# Stepwise redesign of an antibody Fv against a haloarchaeal zinc finger protein

The target was a small CPxCG-related zinc finger protein from Halobacteria, and the binder was an antibody Fv made of a heavy chain (HC) and a light chain (LC). Structures and outcomes alike were computed, not measured, so every statement about binding is a prediction. Residues are numbered sequentially along each chain as shown.

Target sequence: MNCPHCQTPLLRFPVADEWRPHLPEDSPGAAICPTCLTLEPDPDPPSTTPDFGEIGEPFPEGEAAVPMAVAIGLLDSLALNRAEISELFAAVEEAGTDPLLVLDRLATTGGVDSRVDLQGRRQQLEQLLE

Starting design: VH: EVQLVESGGGLVQPGKSLKLSCEASGFTVDGYHMHWVRQAPGRGLESVAYIRKYSDEIKYADAVKGRFTVSRDNAKNLLFLQMNILKSEDTAMYYCARAYKYLDYWGQGTMVTVSS VL: DIQMTQSPSSLPASLGDRVTINCQASQDTLADINWYQQKPGKAPKLLIYYYSYLKDGVPSRFSGSGSGRDSSFTISSLESEDIGSYYCQQGDEGLATFGPGTKLEIK

The predicted pose of the binder on its target:
């Protein structure tokens, strides 16, 4: 499964039941491009989580990883999914990670070329989520 | 296959009420943001109402606040628009649409005409 | 409140022409601008989301660009099936806000 924009192999992962409502049709999994950060739903995900460090060192591991990946995948629809991003960021914070700091650091990470302006979104989210 | 089918339009006198229905197939109305969008004859698209997926969060355009109510029946996979105190400026084709990131599927619409 | 403008409001063009439609939101906003096509007598259809992403199945002659409150929509070589109205759209607290539309006609 390759990114439709970058042709890079996607990082495929299972999505726990609590996060599935943030995906189309409660998809049991998702896939994220480690280069452009595009997210796709994955109806038949692998049973194990990938090495999210392939995105870059700023990307969180553990309990924060999946909600952070799903939130990043919604950044191209901030106006329609503001509440969903806020809920996902709250979960990232509860797992011990600062999601806005992750966005800041990913914006300057070599090998990451997000199609969404991560620095612009980080500033918008700080103001909108307050 | 994803489909949306609106019904309940018709000719109605000012001050009266109508209830529109939107039947969804191929997806669950609870699992998507749902929108009502209208288009007066010869005019552009105007948002009417929005209901957030998996919640009771609802927004209305100023022109319809206090008169229109959106609701859904998840068991029957239906979205509704209750339109009270109808005015001639409410005359339009009414579309329901689903959104995840954008309004990706629309019904064919149901026509509401408010005229004496 | 977000208001959208589009120019031109009406666009007569010949087959094979390159046509461009511009859209502007009234204020700096959350910055997602999408483009919809409405053929005569039909419901609207999404063509482009987030300024430049083509929806699956949309012909490559359609393209978009922009950032912030500005977006442009282009048809590289007009075909007869492209007759209709084109709307830009942005969100506001869950509601969609549409531009006034551009009517594209073959002359």
């Amino acid at each position: 499964m390759n990114c439709p924009h970058c042709q890079t192999p996607l990082l495929r992962f299972p999505v726990a039941d609590e996060w599935r409502p943030h995906l189309p049709e409660d998809s049991p999994g998702a896939a994220i491009c480690p280069t452009c950060l595009t997210l796709e739903p994955d109806p038949d995900p692998p049973s194990t989580t990938p090495d999210f460090g392939e995105i870059g060192e700023p990307f969180p591991e553990g309990e924060a990883a999946v909600p952070m990946a799903v939130a990043i995948g919604l950044l191209d629809s901030l106006a329609l999914n503001r509440a969903e991003i806020s809920e996902l960021f709250a979960a990232v914070e509860e797992a011990g990670t600062d999601p806005l700091l992750v966005l800041d650091r990913l914006a300057t990470t070599g090998g990451v070329d997000s199609r969404v302006d991560l620095q612009g979104r980080r500033q918008q989210l700080e103001q909108l989520l307050e | 296959e994803v489909q949306l089918v609106e019904s309940g339009g018709g000719l109605v006198q000012p001050g009266k009420s109508l209830k529109l229905s939107c039947e969804a197939s191929g997806f669950t109305v609870d699992g998507y943001h749902m929108h009502w969008v209208r288009q007066a004859p010869g005019r552009g698209l105007e948002s009417v109402a929005y209901i957030r997926k998996y919640s009771d969060e609802i927004k209305y355009a100023d022109a319809v606040k206090g008169r229109f109510t959106v609701s859904r029946d998840n068991a029957k996979n239906l979205l509704f628009l209750q339109m009270n105190i109808l005015k001639s400026e409410d005359t339009a084709m009414y579309y329901c649409a689903r959104a995840y990131k954008y309004l990706d599927y629309w019904g064919q619409g149901t026509m509401v005409t408010v005229s004496s | 409140d977000i208001q959208m403008t589009q120019s031109p409001s009406s666009l007569p063009a010949s087959l094979g022409d390159r046509v461009t439609i511009n859209c502007q939101a009234s204020q700096d906003t959350l910055a997602d601008i999408n483009w919809y096509q409405q053929k005569p007598g039909k419901a609207p259809k999404l063509l482009i989301y987030y300024y430049s992403y083509l929806k699956d199945g949309v012909p490559s002659r359609f393209s978009g660009s922009g950032s912030g409150r500005d977006s442009s929509f282009t048809i590289s070589s007009l075909e007869s099936e492209d007759i209709g109205s084109y709307y830009c759209q942005q969100g506001d607290e869950g509601l969609a806000t549409f531009g006034p539309g551009t009517k594209l006609e073959i002359k």

In the starting model, the heavy chain covered two neighboring regions of the target. In CDR-H1, HC Tyr32 hydrogen-bonded to and packed on target Glu25, while HC His33 hydrogen-bonded to target Asn81 and the backbone of Leu80. In CDR-H2, HC Tyr54 reached target Pro21 and Asp26, and HC Arg52 formed salt bridges with target Glu84 and Glu87. In CDR-H3, HC Tyr100 packed on target Leu23, Pro24 and Leu74, and HC Lys101 paired with target Asp76. The light chain lay over a more basic region: LC Asp32 formed a salt bridge with target Arg121, LC Tyr50 packed on target Asp76 and Val116, LC Tyr53 packed on target Arg115, and LC Leu30 rested against target Leu128. This design was the first template.

## 1. HC position 33 and LC position 32

Two swaps were made together: HC histidine 33 to valine in CDR-H1, and LC aspartate 32 to glutamate in CDR-L1. The histidine had hydrogen-bonded to target Asn81 and the backbone of Leu80; the aspartate had formed a salt bridge with target Arg121.

Predicted affinity fell by a wide margin, and the template was kept. The model gave no dependable placement for the pair, so no new contacts could be read. Valine cannot form the side-chain hydrogen bonds that histidine made, which probably contributed. Glutamate kept the negative charge, and its own share of the loss is unknown.

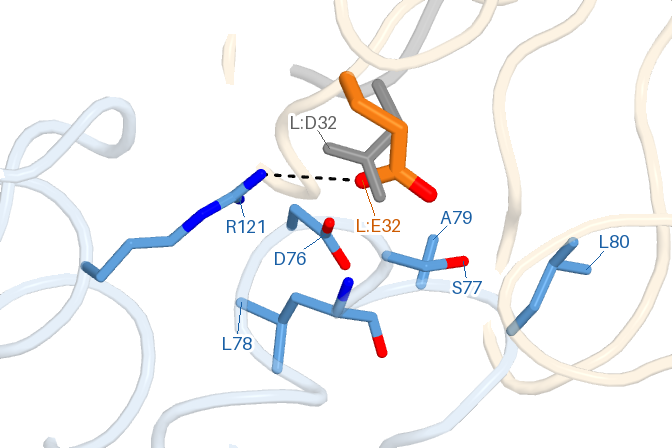
Close-up of LC aspartate 32 to glutamate, with the old side chain gray, the new one orange and target residues including Leu78, Leu80 and Arg121 in blue. Throughout, dashed lines are the polar contacts of just the one model drawn; the discussion ignores those that don't recur across predictions.

## 2. HC positions 28 and 100

HC threonine 28, in CDR-H1, was changed to glutamate, and HC tyrosine 100, in CDR-H3, to lysine. The threonine had only grazed target Glu25. The tyrosine had packed on target Leu23, Pro24 and Leu74, with hydrogen bonds to the backbone of His22 and, through its own backbone, to Asn81.

The calculation strongly disfavored this pair, and the template again stood. Here too the complex could not be placed with confidence. Two plausible causes were a new negative charge beside target Glu25 and the loss of an aromatic ring from a largely nonpolar contact, but the step did not separate them.

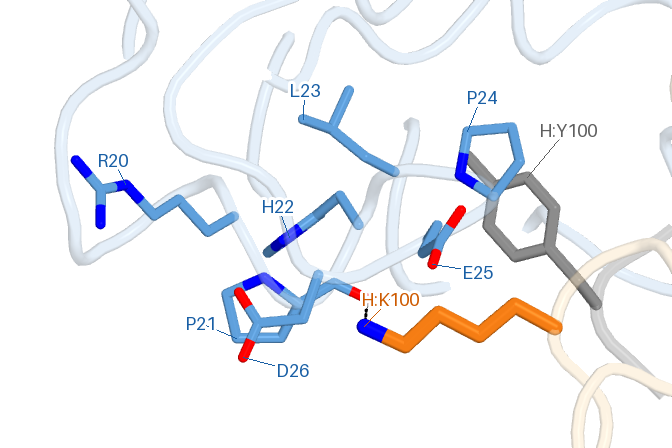
Close-up of HC tyrosine 100 to lysine, with target residues including His22, Leu23, Pro24 and Glu25.

## 3. HC position 54 and LC position 53

This step paired HC tyrosine 54 to arginine, in CDR-H2, with LC tyrosine 53 to arginine, in CDR-L2. The HC tyrosine had packed on target Pro21 and Asp26 and hydrogen-bonded to Asp26. The LC tyrosine had packed on target Arg115.

Computed binding went up clearly, and both swaps entered the template. HC Arg54 stayed against target Pro21 and formed a salt bridge with Asp26. LC Arg53 formed one with target Asp76 and hydrogen-bonded to the backbone of Arg115, despite lying near that residue's like charge. The likely reason was that each arginine gained an acidic partner, though the two contributions could not be told apart.

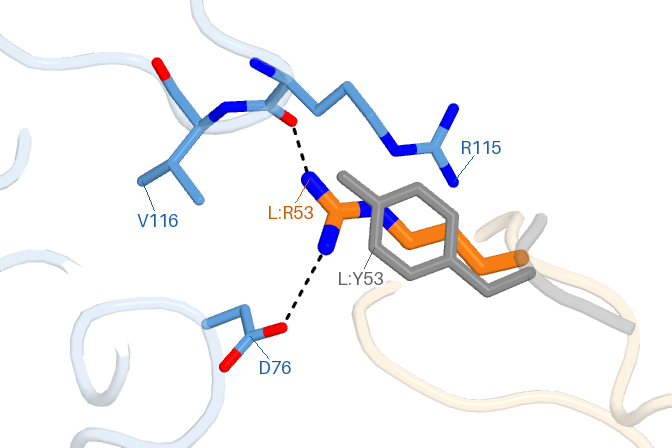
Close-up of LC tyrosine 53 to arginine, with target residues Asp76, Arg115 and Val116.

## 4. LC positions 29 and 91

Both swaps fell in the light chain: threonine 29 to serine in CDR-L1 and glycine 91 to asparagine in CDR-L3. The threonine had no steady target contact, and the glycine only brushed target Ala79.

The predicted effect was positive and large, so both were carried forward. LC Asn91 now packed on target Leu80, where HC His33 and HC Tyr50 also gained packing. LC Ser29 came no closer than a marginal approach to target Gln124. Because glycine has no side chain to offer, the added bulk of asparagine probably helped fill the space near Leu80, although the serine was not tested alone.

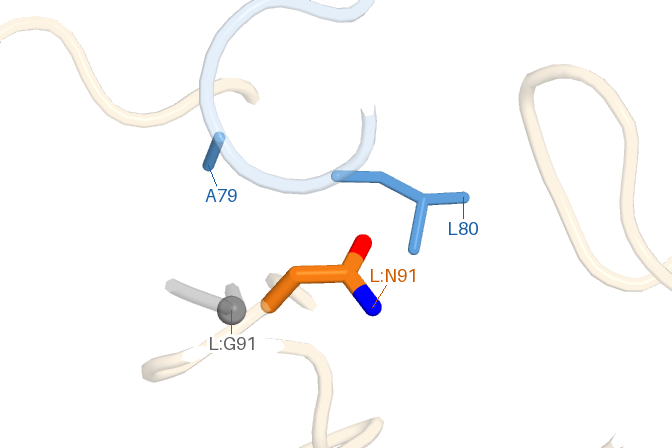
Close-up of LC glycine 91 to asparagine, with target residues Ala79 and Leu80.

## 5. HC position 32 and LC position 91

HC tyrosine 32 was changed to asparagine in CDR-H1, and LC asparagine 91 to tryptophan in CDR-L3. The tyrosine had packed on target Glu25 and hydrogen-bonded to both its side chain and its backbone. The asparagine had packed on target Leu80.

Predicted affinity dropped sharply, leaving the template as it was. HC Asn32 kept only a marginal contact with target Glu25, while LC Trp91 packed on both Ala79 and Leu80. HC Lys101 also lost its packing on target Leu74. The smaller asparagine probably gave up useful contact at Glu25; whether the bulky tryptophan also did harm was unclear.

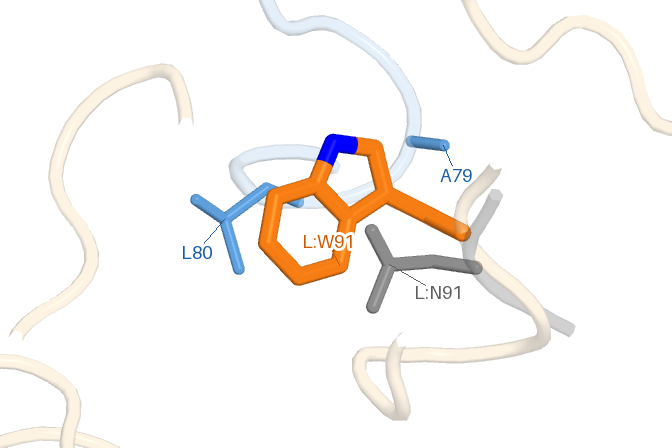
Close-up of LC asparagine 91 to tryptophan, with target residues Ala79 and Leu80.

## 6. HC positions 54 and 101

The swaps were HC arginine 54 to glycine in CDR-H2 and HC lysine 101 to methionine in CDR-H3. The arginine had packed on target Pro21 and paired with Asp26. The lysine had packed on target Leu74, Asp76 and Ser77, formed a salt bridge with Asp76 and hydrogen-bonded to the backbone of Gly73.

The combination was heavily disfavored by the calculation, and neither swap was kept. HC Gly54 had no steady target contact. HC Met101 retained the packing but not the salt bridge. Each swap removed a positive charge that had faced an acidic target residue, a likely source of the loss, but the result could not be assigned to either one.

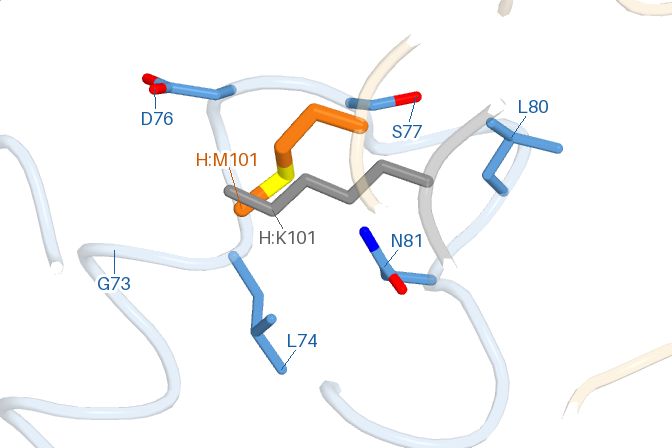
Close-up of HC lysine 101 to methionine, with target residues including Gly73, Leu74, Asp76 and Ser77.

## 7. HC positions 99 and 101, and LC position 49

Three swaps were combined: HC alanine 99 to glutamate and HC lysine 101 to methionine, both in CDR-H3, and LC tyrosine 49 to aspartate in the framework. The alanine had barely reached target Leu80, and the LC tyrosine had barely reached target Asp76. The lysine still held its salt bridge with Asp76 and its packing on Leu74, Asp76 and Ser77.

Computed binding rose clearly, and all three swaps joined the template. HC Glu99 packed on target Leu80, HC Met101 kept the lysine's packing, and LC Asp49 had no steady contact. Elsewhere, HC Thr28 and HC Gly31 gained hydrogen bonds to target Glu25, while HC His33 lost its contacts with Leu80 and Asn81. Methionine's nonpolar side chain probably suited the packing beside Leu74, but the contacts did not show which swap produced the gain.

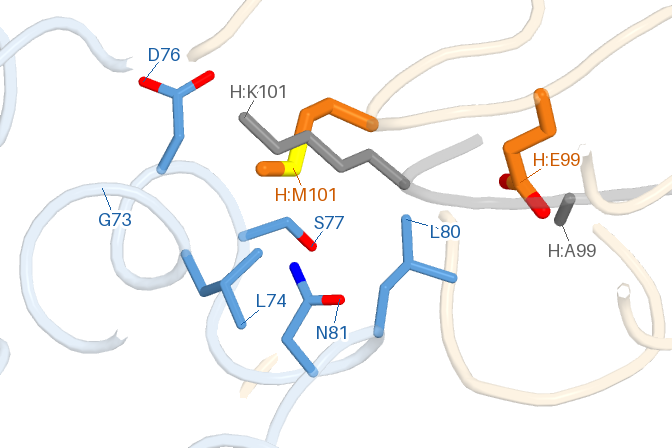
Close-up of HC lysine 101 to methionine and HC alanine 99 to glutamate, with target residues including Leu74, Asp76, Ser77 and Leu80.

## 8. HC positions 28 and 102, and LC position 53

HC threonine 28 became isoleucine in CDR-H1, HC tyrosine 102 became glutamine in CDR-H3, and LC arginine 53 became proline in CDR-L2. The threonine had packed on target Glu25 and hydrogen-bonded to it through both side chain and backbone. The tyrosine had hydrogen-bonded to the backbone of target Asp76, and the arginine had paired with Asp76 and packed on Arg115.

A large fall in predicted affinity followed, so the template did not change. HC Ile28 kept its packing and backbone hydrogen bond, HC Gln102 made only slight contact with Asp76, and LC Pro53 lost the arginine's contacts altogether. The loss of polar and charged contacts around Asp76 was a reasonable explanation, with no single swap identified.

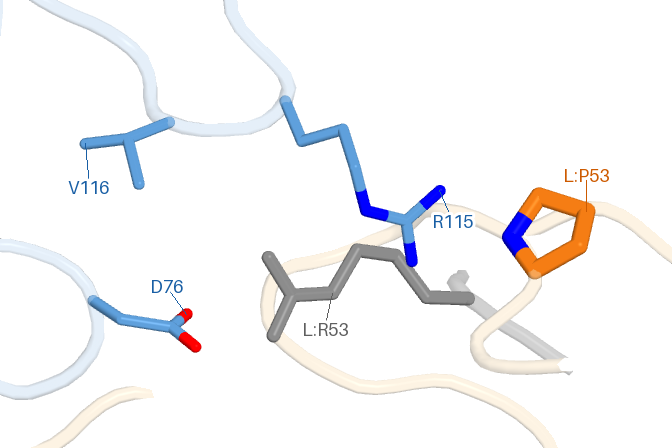
Close-up of LC arginine 53 to proline, with target residues Asp76, Arg115 and Val116.

## 9. HC position 32 and LC position 32

HC tyrosine 32 was changed to phenylalanine, and LC aspartate 32 to serine, each in the first CDR of its chain. The tyrosine had packed on target Pro24 and Glu25, and the aspartate had formed its salt bridge with target Arg121.

The predicted effect was strongly negative, and the template remained in place. HC Phe32 preserved the packing on Pro24 and Glu25, whereas LC Ser32 only skirted target Asp76 and Arg121. Serine carries no charge to pair with Arg121, which probably accounted for part of the loss.

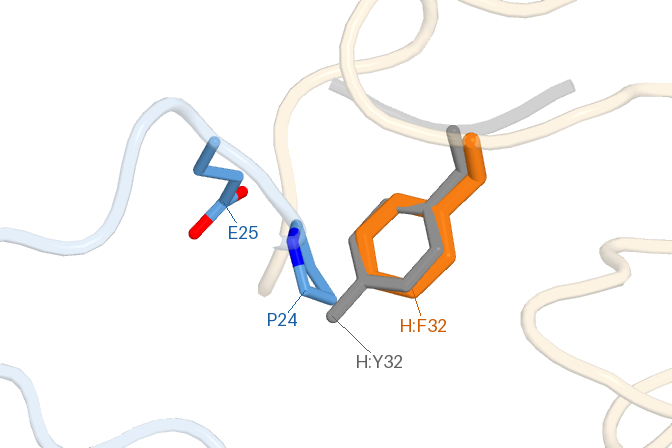
Close-up of HC tyrosine 32 to phenylalanine, with target residues Pro24 and Glu25.

## 10. HC position 100 and LC position 50

The swaps were HC tyrosine 100 to phenylalanine in CDR-H3 and LC tyrosine 50 to tryptophan in CDR-L2. The HC tyrosine had packed on target Pro24. The LC tyrosine had packed on target Val116 and hydrogen-bonded to the backbone of Asp117.

This pair was disfavored by a large margin and was not adopted. HC Phe100 actually packed more widely, on Leu23, Pro24 and Leu74. LC Trp50 instead moved onto target Arg121, losing both former contacts, and the salt bridge between LC Asp92 and target Arg82 disappeared. The larger ring at LC 50 may have fitted poorly, but the swaps were not tested separately.

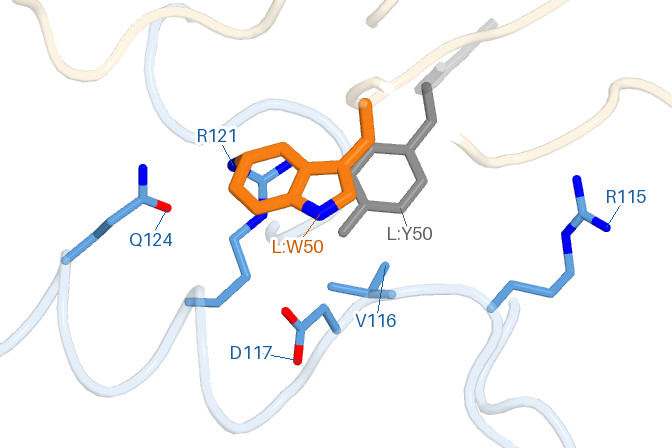
Close-up of LC tyrosine 50 to tryptophan, with target residues including Val116, Asp117 and Arg121.

## 11. HC position 99 and LC position 52

HC glutamate 99 was changed to leucine in CDR-H3, and LC serine 52 to asparagine in CDR-L2. The glutamate had packed on target Leu80; the serine had touched nothing steadily.

Computed binding was essentially level, and the template was retained. HC Leu99 packed on Leu80 as the glutamate had, and LC Asn52 still made no steady contact. The similar packing was consistent with the flat result, suggesting that a charge at HC 99 was not essential.

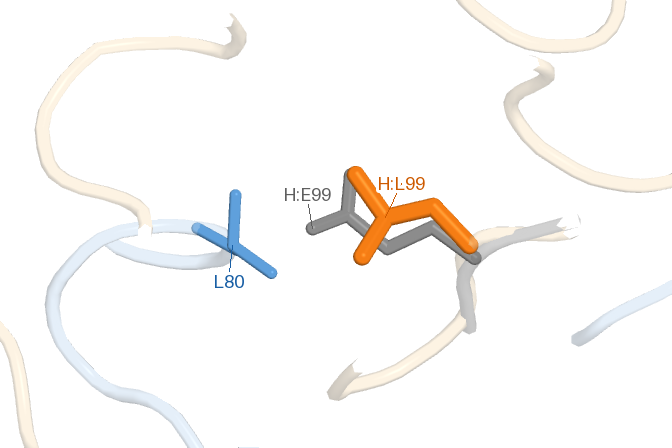
Close-up of HC glutamate 99 to leucine, with target residue Leu80.

## 12. HC position 31, and LC positions 53 and 55

Three swaps were made: HC glycine 31 to tyrosine in CDR-H1, with LC arginine 53 to asparagine and LC lysine 55 to alanine in CDR-L2. The glycine had shared a backbone hydrogen bond with target Glu25. The arginine had paired with target Asp76 and contacted Arg115, and the lysine had no steady contact.

Predicted affinity hardly moved, and none of the swaps was carried forward. HC Tyr31 packed on target Glu25 and Asp26. LC Asn53 kept the hydrogen bond to the backbone of Arg115 and the packing there, but lost the salt bridge with Asp76. New contacts may have offset lost ones, although the model could not confirm such a balance.

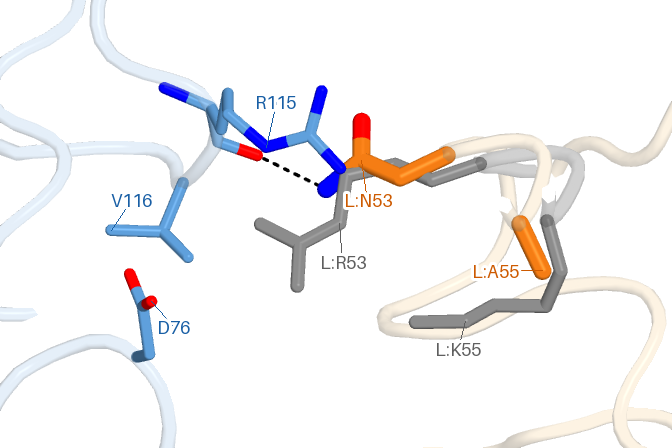
Close-up of LC arginine 53 to asparagine and LC lysine 55 to alanine, with target residues Asp76, Arg115 and Val116.

## 13. HC positions 27 and 54, and LC position 91

HC phenylalanine 27 was swapped for arginine in CDR-H1, HC arginine 54 for serine in CDR-H2, and LC asparagine 91 for valine in CDR-L3. The phenylalanine had lain at the margin of target Glu25. HC Arg54 had paired with target Asp26 and contacted Glu25, and the asparagine had packed on target Leu80.

The calculation gave a steep loss, and the template was unchanged. HC Arg27 remained marginal, HC Ser54 had no steady contact, and LC Val91 still packed on Leu80. Hydrogen bonds from HC Thr28 and HC Gly31 to Glu25 also vanished. Losing the positive charge opposite Asp26 was the most visible likely cause.

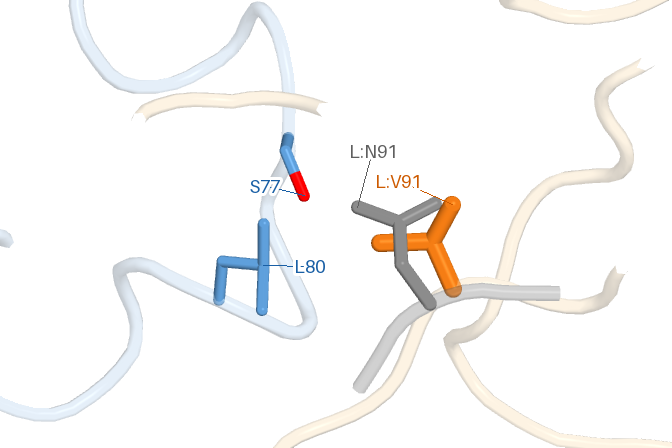
Close-up of LC asparagine 91 to valine, with target residues Ser77 and Leu80.

## 14. HC positions 32 and 52, and LC position 50

The set comprised HC tyrosine 32 to valine in CDR-H1, HC arginine 52 to lysine in CDR-H2, and LC tyrosine 50 to tryptophan in CDR-L2. HC Tyr32 had packed on target Pro24 and Glu25, HC Arg52 had paired with target Glu84, and LC Tyr50 had contacted Val116 and the backbone of Asp117.

Predicted affinity collapsed, and the template stayed as it was. No trustworthy arrangement of the complex emerged, so the contacts could not explain the result. Lysine kept the positive charge at HC 52, while valine removed an aromatic ring at HC 32; the damage could not be apportioned.

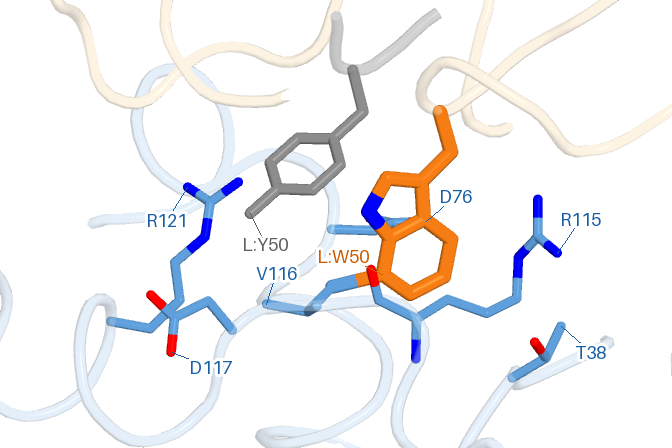
Close-up of LC tyrosine 50 to tryptophan, with target residues including Arg115, Val116, Asp117 and Arg121.

## 15. LC positions 30 and 93

LC leucine 30 was changed to tyrosine in CDR-L1, and LC glutamate 93 to isoleucine in CDR-L3. The leucine had packed on target Leu78, Ala79, Arg82, Gln124 and Leu128. The glutamate had sat near the like charge of target Glu84.

The predicted effect was close to nil, and the template was kept. LC Tyr30 held most of the leucine's packing, losing only Arg82, and LC Ile93 packed on target Leu80, while LC Asn91 lost its packing there. Both large side chains at LC 30 evidently could cover this mostly nonpolar patch in the model.

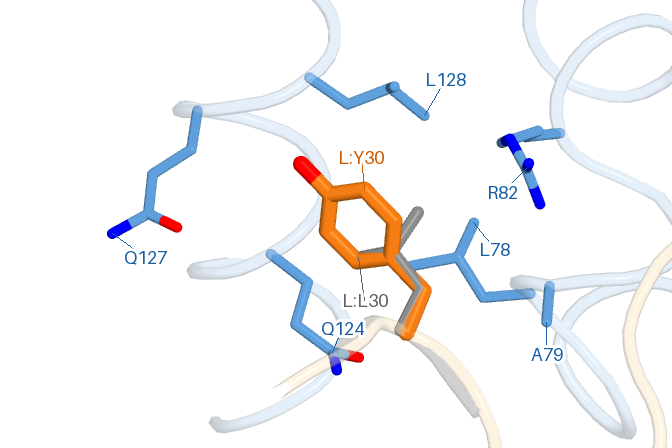
Close-up of LC leucine 30 to tyrosine, with target residues including Leu78, Ala79, Gln124 and Leu128.

## 16. HC positions 31 and 32, and LC position 50

The swaps were HC glycine 31 to leucine and HC tyrosine 32 to phenylalanine, both in CDR-H1, and LC tyrosine 50 to asparagine in CDR-L2. The glycine had shared a backbone hydrogen bond with target Glu25, HC Tyr32 had packed on Pro24 and Glu25, and LC Tyr50 had packed on Val116 and hydrogen-bonded to the backbone of Asp117.

Computed binding went down clearly, and the swaps were set aside. HC Leu31 and HC Phe32 both packed on Glu25, but Phe32 no longer reached Pro24, and HC Thr28 lost its hydrogen bonds to Glu25. LC Asn50 made only marginal contacts. Asparagine's smaller, nonaromatic side chain probably covered Val116 less well, though the three swaps were not separated.

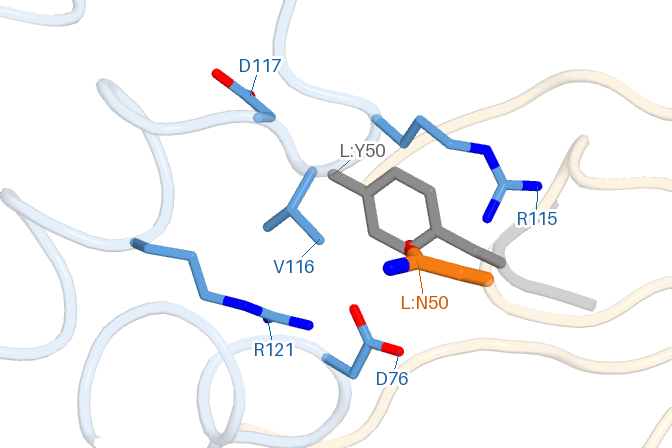
Close-up of LC tyrosine 50 to asparagine, with target residues including Val116, Asp117 and Arg121.

## The best design

The best design was the template formed at step 7. It combined HC arginine 54, glutamate 99 and methionine 101 with LC serine 29, aspartate 49, arginine 53 and asparagine 91, and its predicted affinity was far above that of the starting design.

Final design: VH: EVQLVESGGGLVQPGKSLKLSCEASGFTVDGYHMHWVRQAPGRGLESVAYIRKRSDEIKYADAVKGRFTVSRDNAKNLLFLQMNILKSEDTAMYYCAREYMYLDYWGQGTMVTVSS VL: DIQMTQSPSSLPASLGDRVTINCQASQDSLADINWYQQKPGKAPKLLIDYYSRLKDGVPSRFSGSGSGRDSSFTISSLESEDIGSYYCQQNDEGLATFGPGTKLEIK

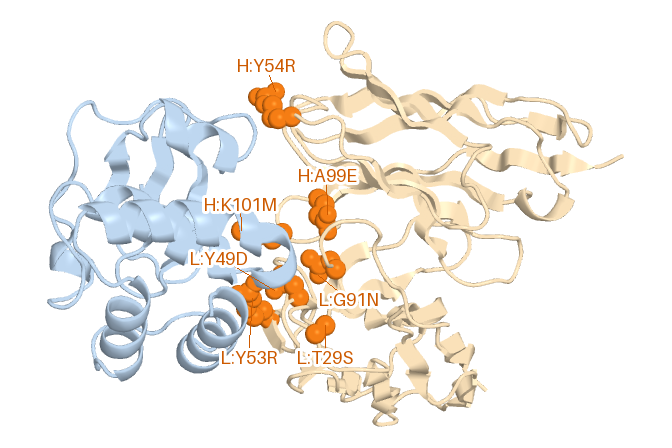
The whole final complex, with the target pale blue, the binder pale orange and the side chains that differ from the start shown as orange spheres.

## What this target wants from a binder

The predictions favored a binder that matched charge to charge around a nonpolar center. Near target Glu25 and Asp26, they favored arginine at HC 54; glycine and serine there both appeared in strongly disfavored combinations. Tyrosine was the best choice seen at HC 32, since asparagine, phenylalanine and valine all came with losses, always alongside other swaps. An aromatic residue at HC 100 was also the safer choice, although even phenylalanine appeared in a losing pair.

Around target Leu74 and Leu80, packing mattered more than any one chemistry. Methionine at HC 101 was compatible with a gain, and glutamate and leucine at HC 99 scored alike. At LC 91, asparagine accompanied a large gain, while tryptophan and valine appeared only in losing sets despite touching Leu80.

On the light-chain side, the predictions favored keeping aspartate at LC 32, opposite target Arg121, and tyrosine at LC 50, beside Val116; every replacement tried at either position came with a loss. LC 53 tolerated arginine or asparagine, but proline coincided with a large drop. A large side chain, leucine or tyrosine, served at LC 30.

The main things to avoid were negative charge added near Glu25, loss of the positive charge facing Asp26, and loss of the negative charge facing Arg121. Most swaps were tested in combination, so these remain computed tendencies rather than isolated effects.